# A nanobody against a PF10052 family protein

An aspartate, with its negatively charged side chain, sits in a strand on the surface of a PF10052 family protein from Bacteriovoracales. That protein was the target for a 119-residue nanobody, altered by one or two swaps at a time. All structures and binding effects described here came from calculation, and none from experiment.

Target sequence: MSEELSLPEQLKSQIDRAHWKLLEDHHKRGALLLVSLTEDLVDVGVAIAQDNVQKIKELLDNGHLIRTTEELVAGFDKEENLEFNFIIIQPYVLIQNVKESEDMQ

Starting nanobody: QVQLVESGGGLVQPGGSLRLSCAASGSDFGIFRWGWYRQAPGEQRESVASMRNSGRTNYADSVKGRFTISRDNAKNTVALQMNSLKPEDTAVYYCHAAVLTSSGREDYWGQGTQVTVSS

The two are predicted to dock like this:
Amino acid sequence: MSEELSLPEQLKSQIDRAHWKLLEDHHKRGALLLVSLTEDLVDVGVAIAQDNVQKIKELLDNGHLIRTTEELVAGFDKEENLEFNFIIIQPYVLIQNVKESEDMQ
Amino acid sequence: QVQLVESGGGLVQPGGSLRLSCAASGSDFGIFRWGWYRQAPGEQRESVASMRNSGRTNYADSVKGRFTISRDNAKNTVALQMNSLKPEDTAVYYCHAAVLTSSGREDYWGQGTQVTVSS
């Protein structure tokens, strides 16, 4: 496997899927970010990895990227089978709800 | 930054078992992807087992059913249980951790521990 993948390719290869209970501790350490379904998870990850301040500010201002809150995660805790697609860019963990088309394995 | 120290290698008879352990120091243990690699003299280093942050594992075909990777987040350790060992498993085994940062992918390696399977 080549170690010289582009940043977008590296992030795409790292997309993983996990039950909420695996991810919840990242909220406790203040590192969990929720990405809107209208955004490409890889594109948001690239913006964070490259410290693209203007893009990040835009995503925060329009609500397409948010830091999780106690109220939001309390809702997640009530769902028995809640899973997210996620990527990790230290120190952050980016999560995104699973799209309906992804459930058709 | 993370530092990795392997232990548990040694000499074992064919059919025997060993458990390798990797102690990790540093912060944010829970965000790393973990793996074990091995290298025999004159060979390229090859992946043996890996574990994504989700806990999903992958194994080289030559070790499936015999080796098990696991982690203990409370102790900051990663282990490789090796059963039904064969002479061809003889190699230096390396613990590996990886994470993506704003500076790119960062990989961390231990110093390695020798496993020798011989009668």

Residues are numbered sequentially along each chain, with no antibody numbering scheme. The aspartate, target Asp16, faced Arg52, Ser54 and Arg56 of the binder's CDR2 loop. Target Gln90, in another strand, lay against Ile31 of CDR1 and Val99, Leu100 and Thr101 of CDR3. Each new design was made from the best so far, called the working design, and compared with it.

## CDR3 beside the target's glutamines

The first design carried p.Val99Ala, and the predicted effect was negative. The binder's valine had rested against target Gln90, whereas the alanine design could not be placed on the target with confidence. Alanine lacks valine's branching methyl groups, so it may have left too little surface to support this part of the loop. Valine stayed.

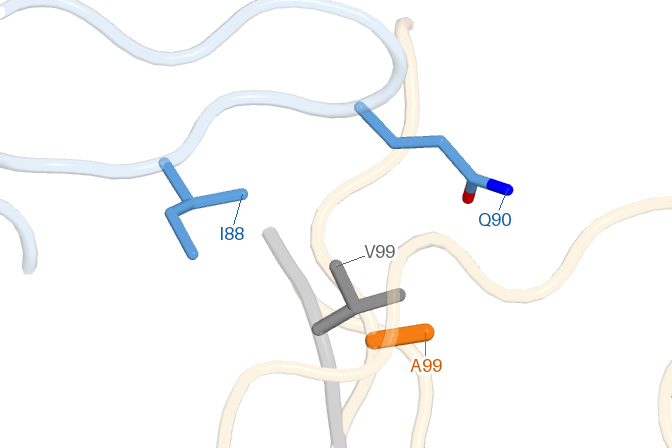
The p.Val99Ala variant is laid onto the earlier design's pose near target Ile88 and Gln90, with the old side chain gray, the new one orange and target residues blue. These views use one predicted model apiece and draw its polar contacts as dashes; a bond that most other predictions lack is treated as absent in the text.

Farther along CDR3, p.Arg105Ile had a negative predicted effect. The binder's arginine had only grazed target Gln10, yet no reliable binding pose emerged with isoleucine. So light a contact does not explain the result, although the swap did remove a positive charge and a long, flexible side chain. It was not kept.

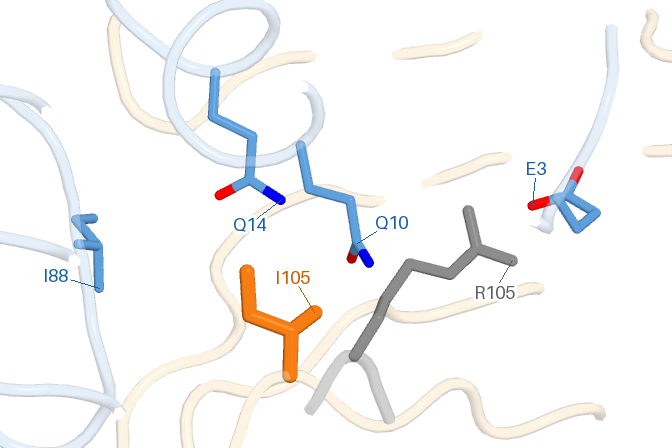
The p.Arg105Ile variant is overlaid on the earlier pose, with target Glu3, Gln10, Gln14 and Ile88.

## Around target Asp16 and Gln14

In CDR2, the predicted effect of p.Arg56Ser was negative. The binder's arginine had formed a salt bridge with target Asp16 and a hydrogen bond to the backbone of target Arg17. Serine is uncharged and much shorter, so it probably could not span the same gap. The design's position on the target became uncertain, and arginine was retained.

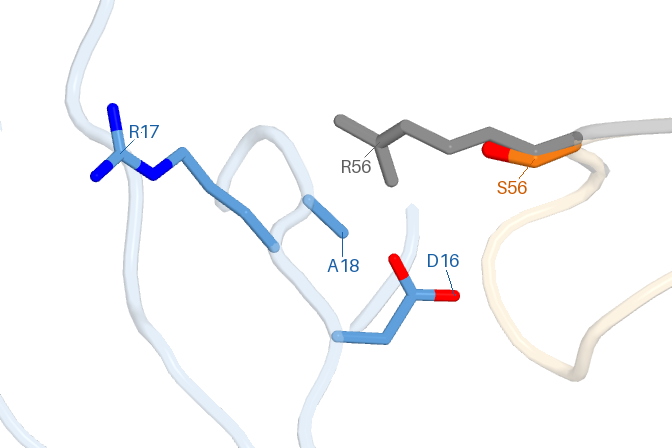
The p.Arg56Ser swap is shown beside target Asp16, Arg17 and Ala18.

The next design introduced p.Ser54Asp, with a negative predicted effect. Binder Ser54 had hydrogen-bonded to target Asp16 while lying against that residue and Phe86. The aspartate design gave no dependable pose. A likely reason is that it exchanged a hydrogen-bond donor for a carboxylate, putting like charges side by side. The working design was unchanged.

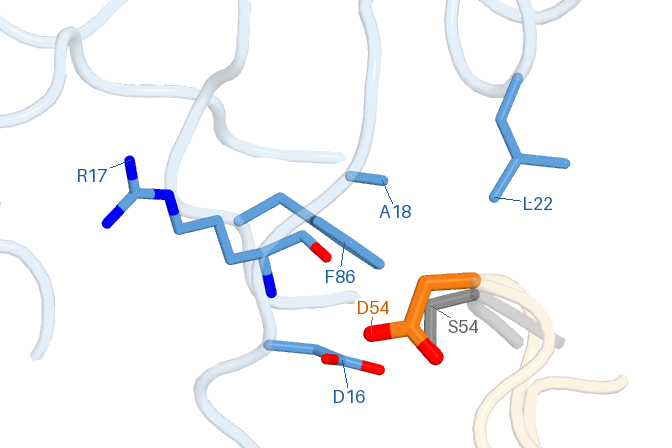
The p.Ser54Asp variant is superimposed on the earlier pose, among target Asp16, Arg17, Ala18, Leu22 and Phe86.

At the same position, p.Ser54Tyr was negative in its predicted effect. Tyrosine keeps a hydroxyl but holds it at the far end of a large ring, and the resulting complex could not be modelled with confidence. Together, these designs suggested that the space by target Asp16 and Phe86 suited a hydroxyl close to the binder's backbone. Serine remained.

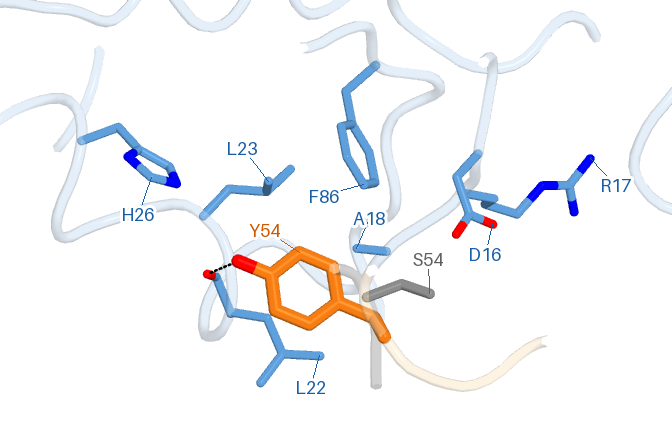
The p.Ser54Tyr swap appears with nearby target residues, including Asp16, Leu22, His26 and Phe86.

For p.Arg33Lys, in CDR1, the prediction was a negative effect. The binder's arginine had made only glancing contact with target Gln14, and the lysine design had no well-defined pose. Since the charge was preserved, the shape or hydrogen bonding of arginine's guanidinium group may have mattered, but the contacts did not show how. The swap was dropped.

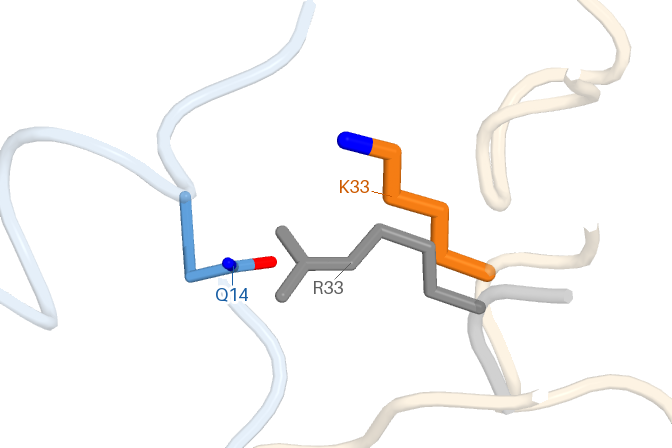
The p.Arg33Lys swap is drawn next to target Gln14.

## The patch near target Pro91 and the Asp16 strand

The swap p.Ser102Met, in CDR3, produced a positive predicted effect. The binder's serine had just brushed target Ala49 and Ile89. Methionine lay against target Ile48, Asp51, Pro91 and Tyr92, and its backbone hydrogen-bonded to the backbone of Gln90. Its long, flexible, nonpolar side chain apparently covered a largely hydrophobic patch that serine was too small to fill.

Elsewhere, binder Asn53 gained a backbone hydrogen bond to target Asp16, while binder Val99 lost contact with target Gln90. The methionine variant became the working design.

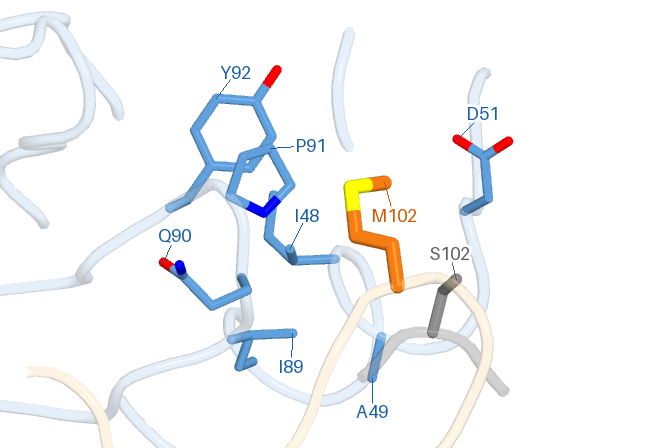
The p.Ser102Met swap is shown among target Ile48, Ala49, Asp51, Ile89, Gln90, Pro91 and Tyr92.

A design combining p.Ser54Ala + p.Asn58Asp had a strongly negative predicted effect. Binder Ser54 had been hydrogen-bonding to target Asp16 through both its backbone and its side chain, while binder Asn58 had no consistent contact with the target. The new design lacked a trustworthy pose. Losing the hydroxyl is a plausible cause, but the added negative charge at position 58 could also have contributed. Neither swap was carried forward.

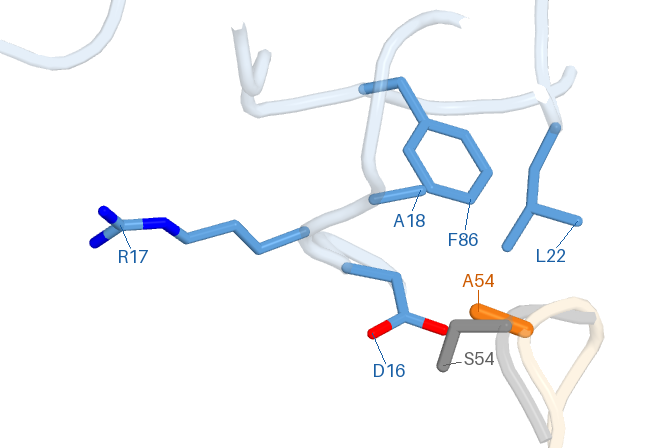
The p.Ser54Ala swap from this pair is shown with target Asp16, Arg17, Ala18, Leu22 and Phe86.

With p.Arg33Ser + p.Ser54Gly, the predicted effect was negative by a wide margin. The pair shortened the binder side chain that skimmed target Gln14 and removed the hydroxyl that bonded to target Asp16, and no convincing pose was found. Glycine may also have loosened CDR2. Both positions had already proved sensitive, so the loss could not be assigned to either swap. The working design stood.

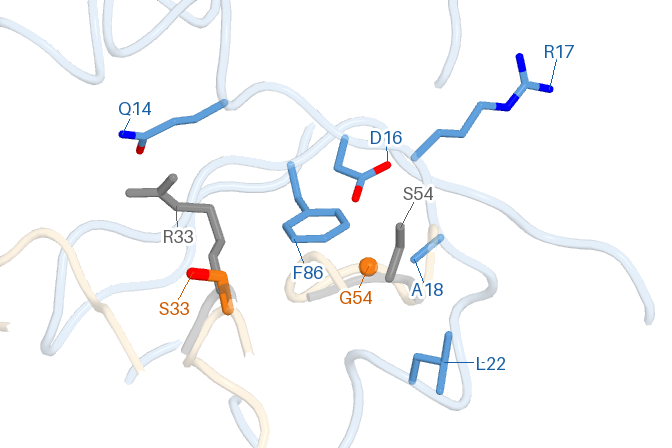
The swaps p.Arg33Ser + p.Ser54Gly are drawn with target residues including Gln14, Asp16 and Phe86.

## Either side of target Gln90

In CDR3, p.Leu100Arg gave a negative predicted effect. The binder's leucine had nestled against Leu11 in a target helix. Arginine kept the backbone hydrogen bond with target Gln90, but left Leu11, hydrogen-bonding to Gln10 and leaning on Ile89 instead. Binder Ser54 also settled against target Asp16. The new contacts seemingly did not make up for placing a charge where one leucine had met another, and Leu100 was kept.

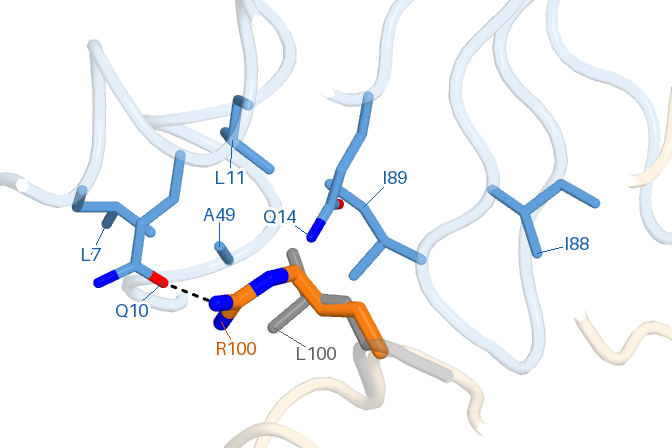
The p.Leu100Arg swap is shown with target residues including Leu7, Gln10, Leu11, Gln14 and Ile89.

In CDR1, p.Ile31Asp had a positive predicted effect. The binder's isoleucine had offered only nonpolar contact with target Gln90. Aspartate formed a salt bridge with target Arg29, hydrogen-bonded to Gln90 and fitted against both Gln90 and Ile88. Binder Val99 regained its contact with target Gln90 as well.

The carboxylate probably succeeded because it supplied a partner for an arginine and an amide that isoleucine could not bond with. The working design now held Asp31 and Met102.

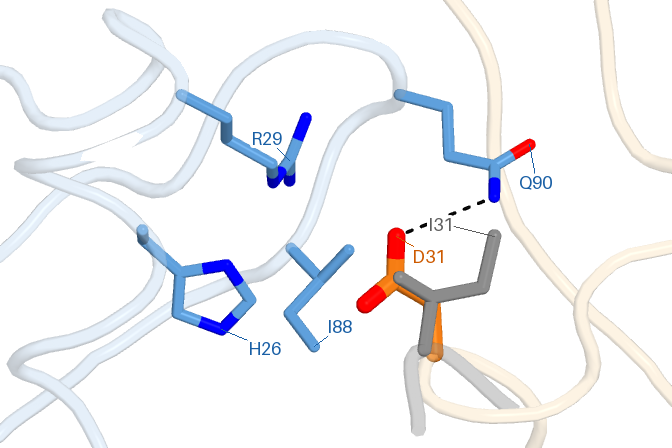
The p.Ile31Asp swap is pictured beside target His26, Arg29, Ile88 and Gln90.

## The rim of the site and the CDR2 loop

The predicted effect of p.Arg105Leu was large and negative. As before, the binder's arginine had scarcely reached target Gln10, and the variant could not be positioned reliably. Leucine and isoleucine had now both fared poorly here, which hinted at a need for charge or polarity that the direct contacts did not reveal. Arginine stayed in place.

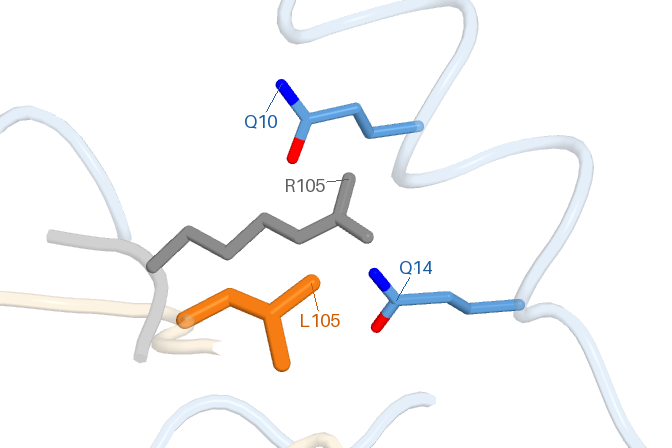
The p.Arg105Leu variant is laid over the earlier pose, near target Gln10 and Gln14.

In CDR2, p.Asn53Ile was essentially neutral in its predicted effect. Both binder residues sat against target Phe86 and Ile88, and both hydrogen-bonded to target Asp16 through the backbone. That bond does not need asparagine's amide side chain, which may explain the tolerance, although a more hydrophobic residue brought no evident gain. The working design kept Asn53.

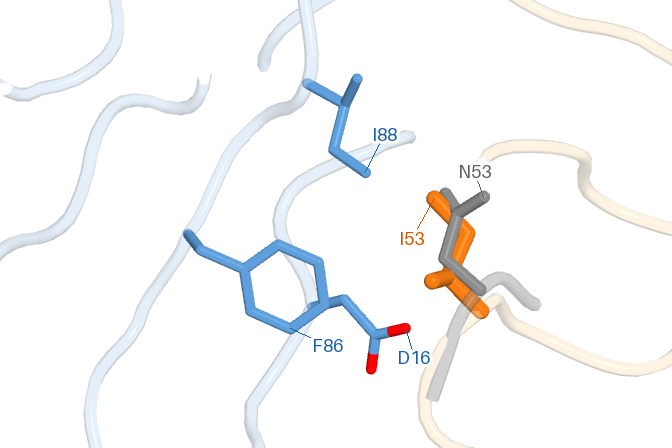
The p.Asn53Ile swap is seen with target Asp16, Phe86 and Ile88.

One position earlier, p.Arg52Tyr led to a negative predicted effect. The binder's arginine had hydrogen-bonded to the backbone of target Ser13 and Ile15 while lying along Asp16. Tyrosine preserved only the contact with Asp16. In CDR1, binder Asp31 lost its salt bridge with target Arg29 and its close fit against Gln90, and binder Arg33 drew away from target Gln14.

A rigid, neutral ring was probably a poor substitute for a flexible, charged donor facing backbone carbonyls. The swap was set aside.

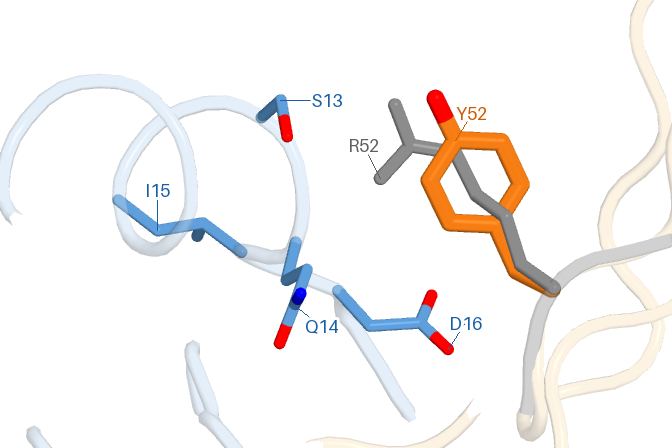
The p.Arg52Tyr swap is shown facing target Ser13, Gln14, Ile15 and Asp16.

For p.Arg56Trp, the predicted effect was sharply negative. Binder Arg56 had paired with target Asp16, rested along target Arg17 and hydrogen-bonded to its backbone. With tryptophan, the pose was no longer credible. A small replacement and a large one had now both done worse, suggesting that bulk could not stand in for arginine's charge and flexible reach. Arg56 was retained.

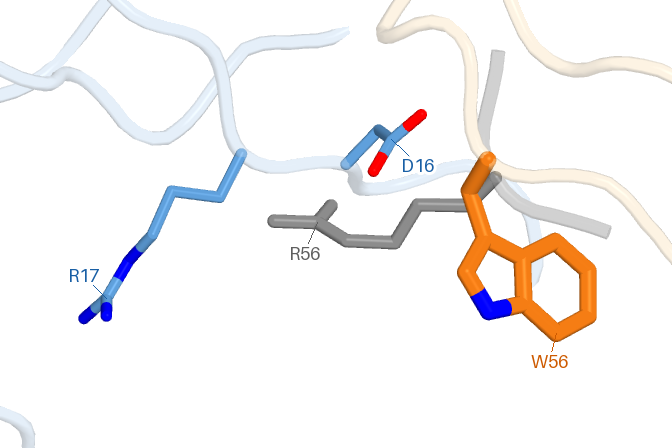
The p.Arg56Trp swap is drawn by target Asp16 and Arg17.

## The helices bordering the site

The pair p.Arg52Lys + p.Arg105Lys had a positive predicted effect. Binder Lys52 reproduced arginine's hydrogen bonds to the backbone of target Ser13 and Ile15 and its contact with Asp16. Binder Lys105 still only skimmed target Gln10. These unchanged contacts did not explain the gain, and neither swap was tested alone. Unlike the earlier replacements at these positions, however, both preserved a positive charge on a flexible chain. Both entered the working design.

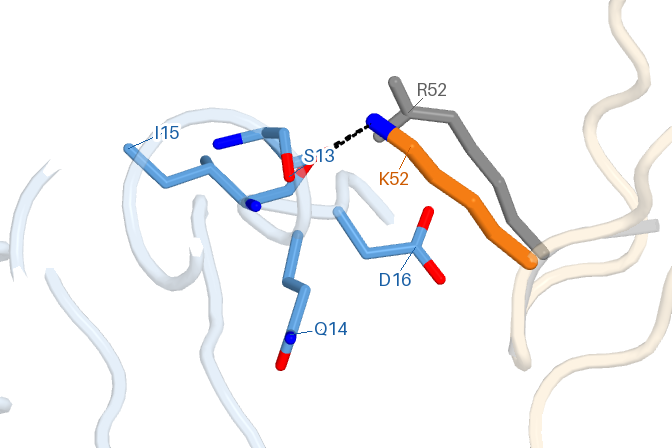
The p.Arg52Lys swap from this pair is shown with target Ser13, Gln14, Ile15 and Asp16.

Back in CDR1, p.Asp31Tyr had a strongly negative predicted effect. The binder's tyrosine spread across target His26, Arg29, Ile88, Gln90 and Pro91, hydrogen-bonding to Arg29 and to the Pro91 backbone. However, aspartate's salt bridge with Arg29 and its hydrogen bond to Gln90 were gone.

Although binder Asn53 gained contact with target Phe86, binder Lys52 lost its bond to target Ser13, and binder Val99 and Met102 parted from target Gln90 and Pro91, respectively. The ring appeared to win its broader contact at the cost of a charge pair and the fit of the other loops. Aspartate was kept.

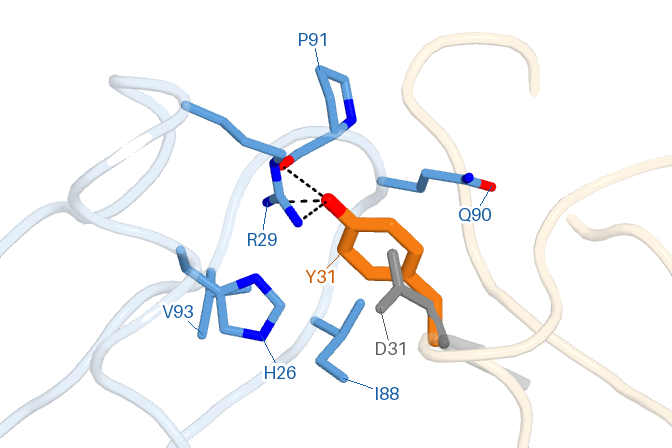
The p.Asp31Tyr swap is shown among target His26, Arg29, Ile88, Gln90, Pro91 and Val93.

## The interface as a whole

The best design overall carried p.Ile31Asp + p.Arg52Lys + p.Ser102Met + p.Arg105Lys. Its predicted binding was far better than that of the starting nanobody, and its interface was modelled with confidence.

Final nanobody: QVQLVESGGGLVQPGGSLRLSCAASGSDFGDFRWGWYRQAPGEQRESVASMKNSGRTNYADSVKGRFTISRDNAKNTVALQMNSLKPEDTAVYYCHAAVLTMSGKEDYWGQGTQVTVSS

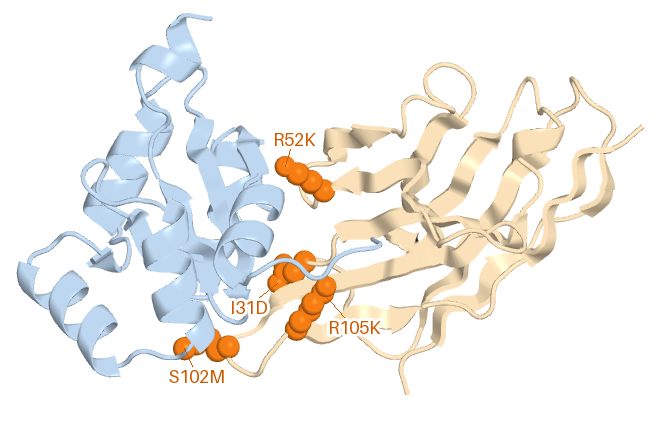
The whole final complex is shown with the target pale blue, the binder pale orange and the side chains that differ from the start as orange spheres.

Around target Gln90, the predictions favored a small acidic residue at binder position 31 to pair with target Arg29, and methionine at 102 to cover the patch by target Ile48, Pro91 and Tyr92. They preferred leucine at 100, against target Leu11, and valine over alanine at 99. The backbones of binder residues 100 and 102 anchored CDR3 to Gln90.

Around target Asp16, they favored a flexible, positive hydrogen-bond donor at binder position 52 and serine's compact hydroxyl at 54, while 53 accepted asparagine or isoleucine. Arginine was preferred at 56, although in the final model it simply lay against target Arg17. Despite their light contacts, binder position 33 did best with arginine and 105 with a basic residue.

The predictions argued against aromatic rings at binder positions 31, 52, 54 and 56, a negative charge facing target Asp16, arginine at 100, and branched hydrophobic residues at 105.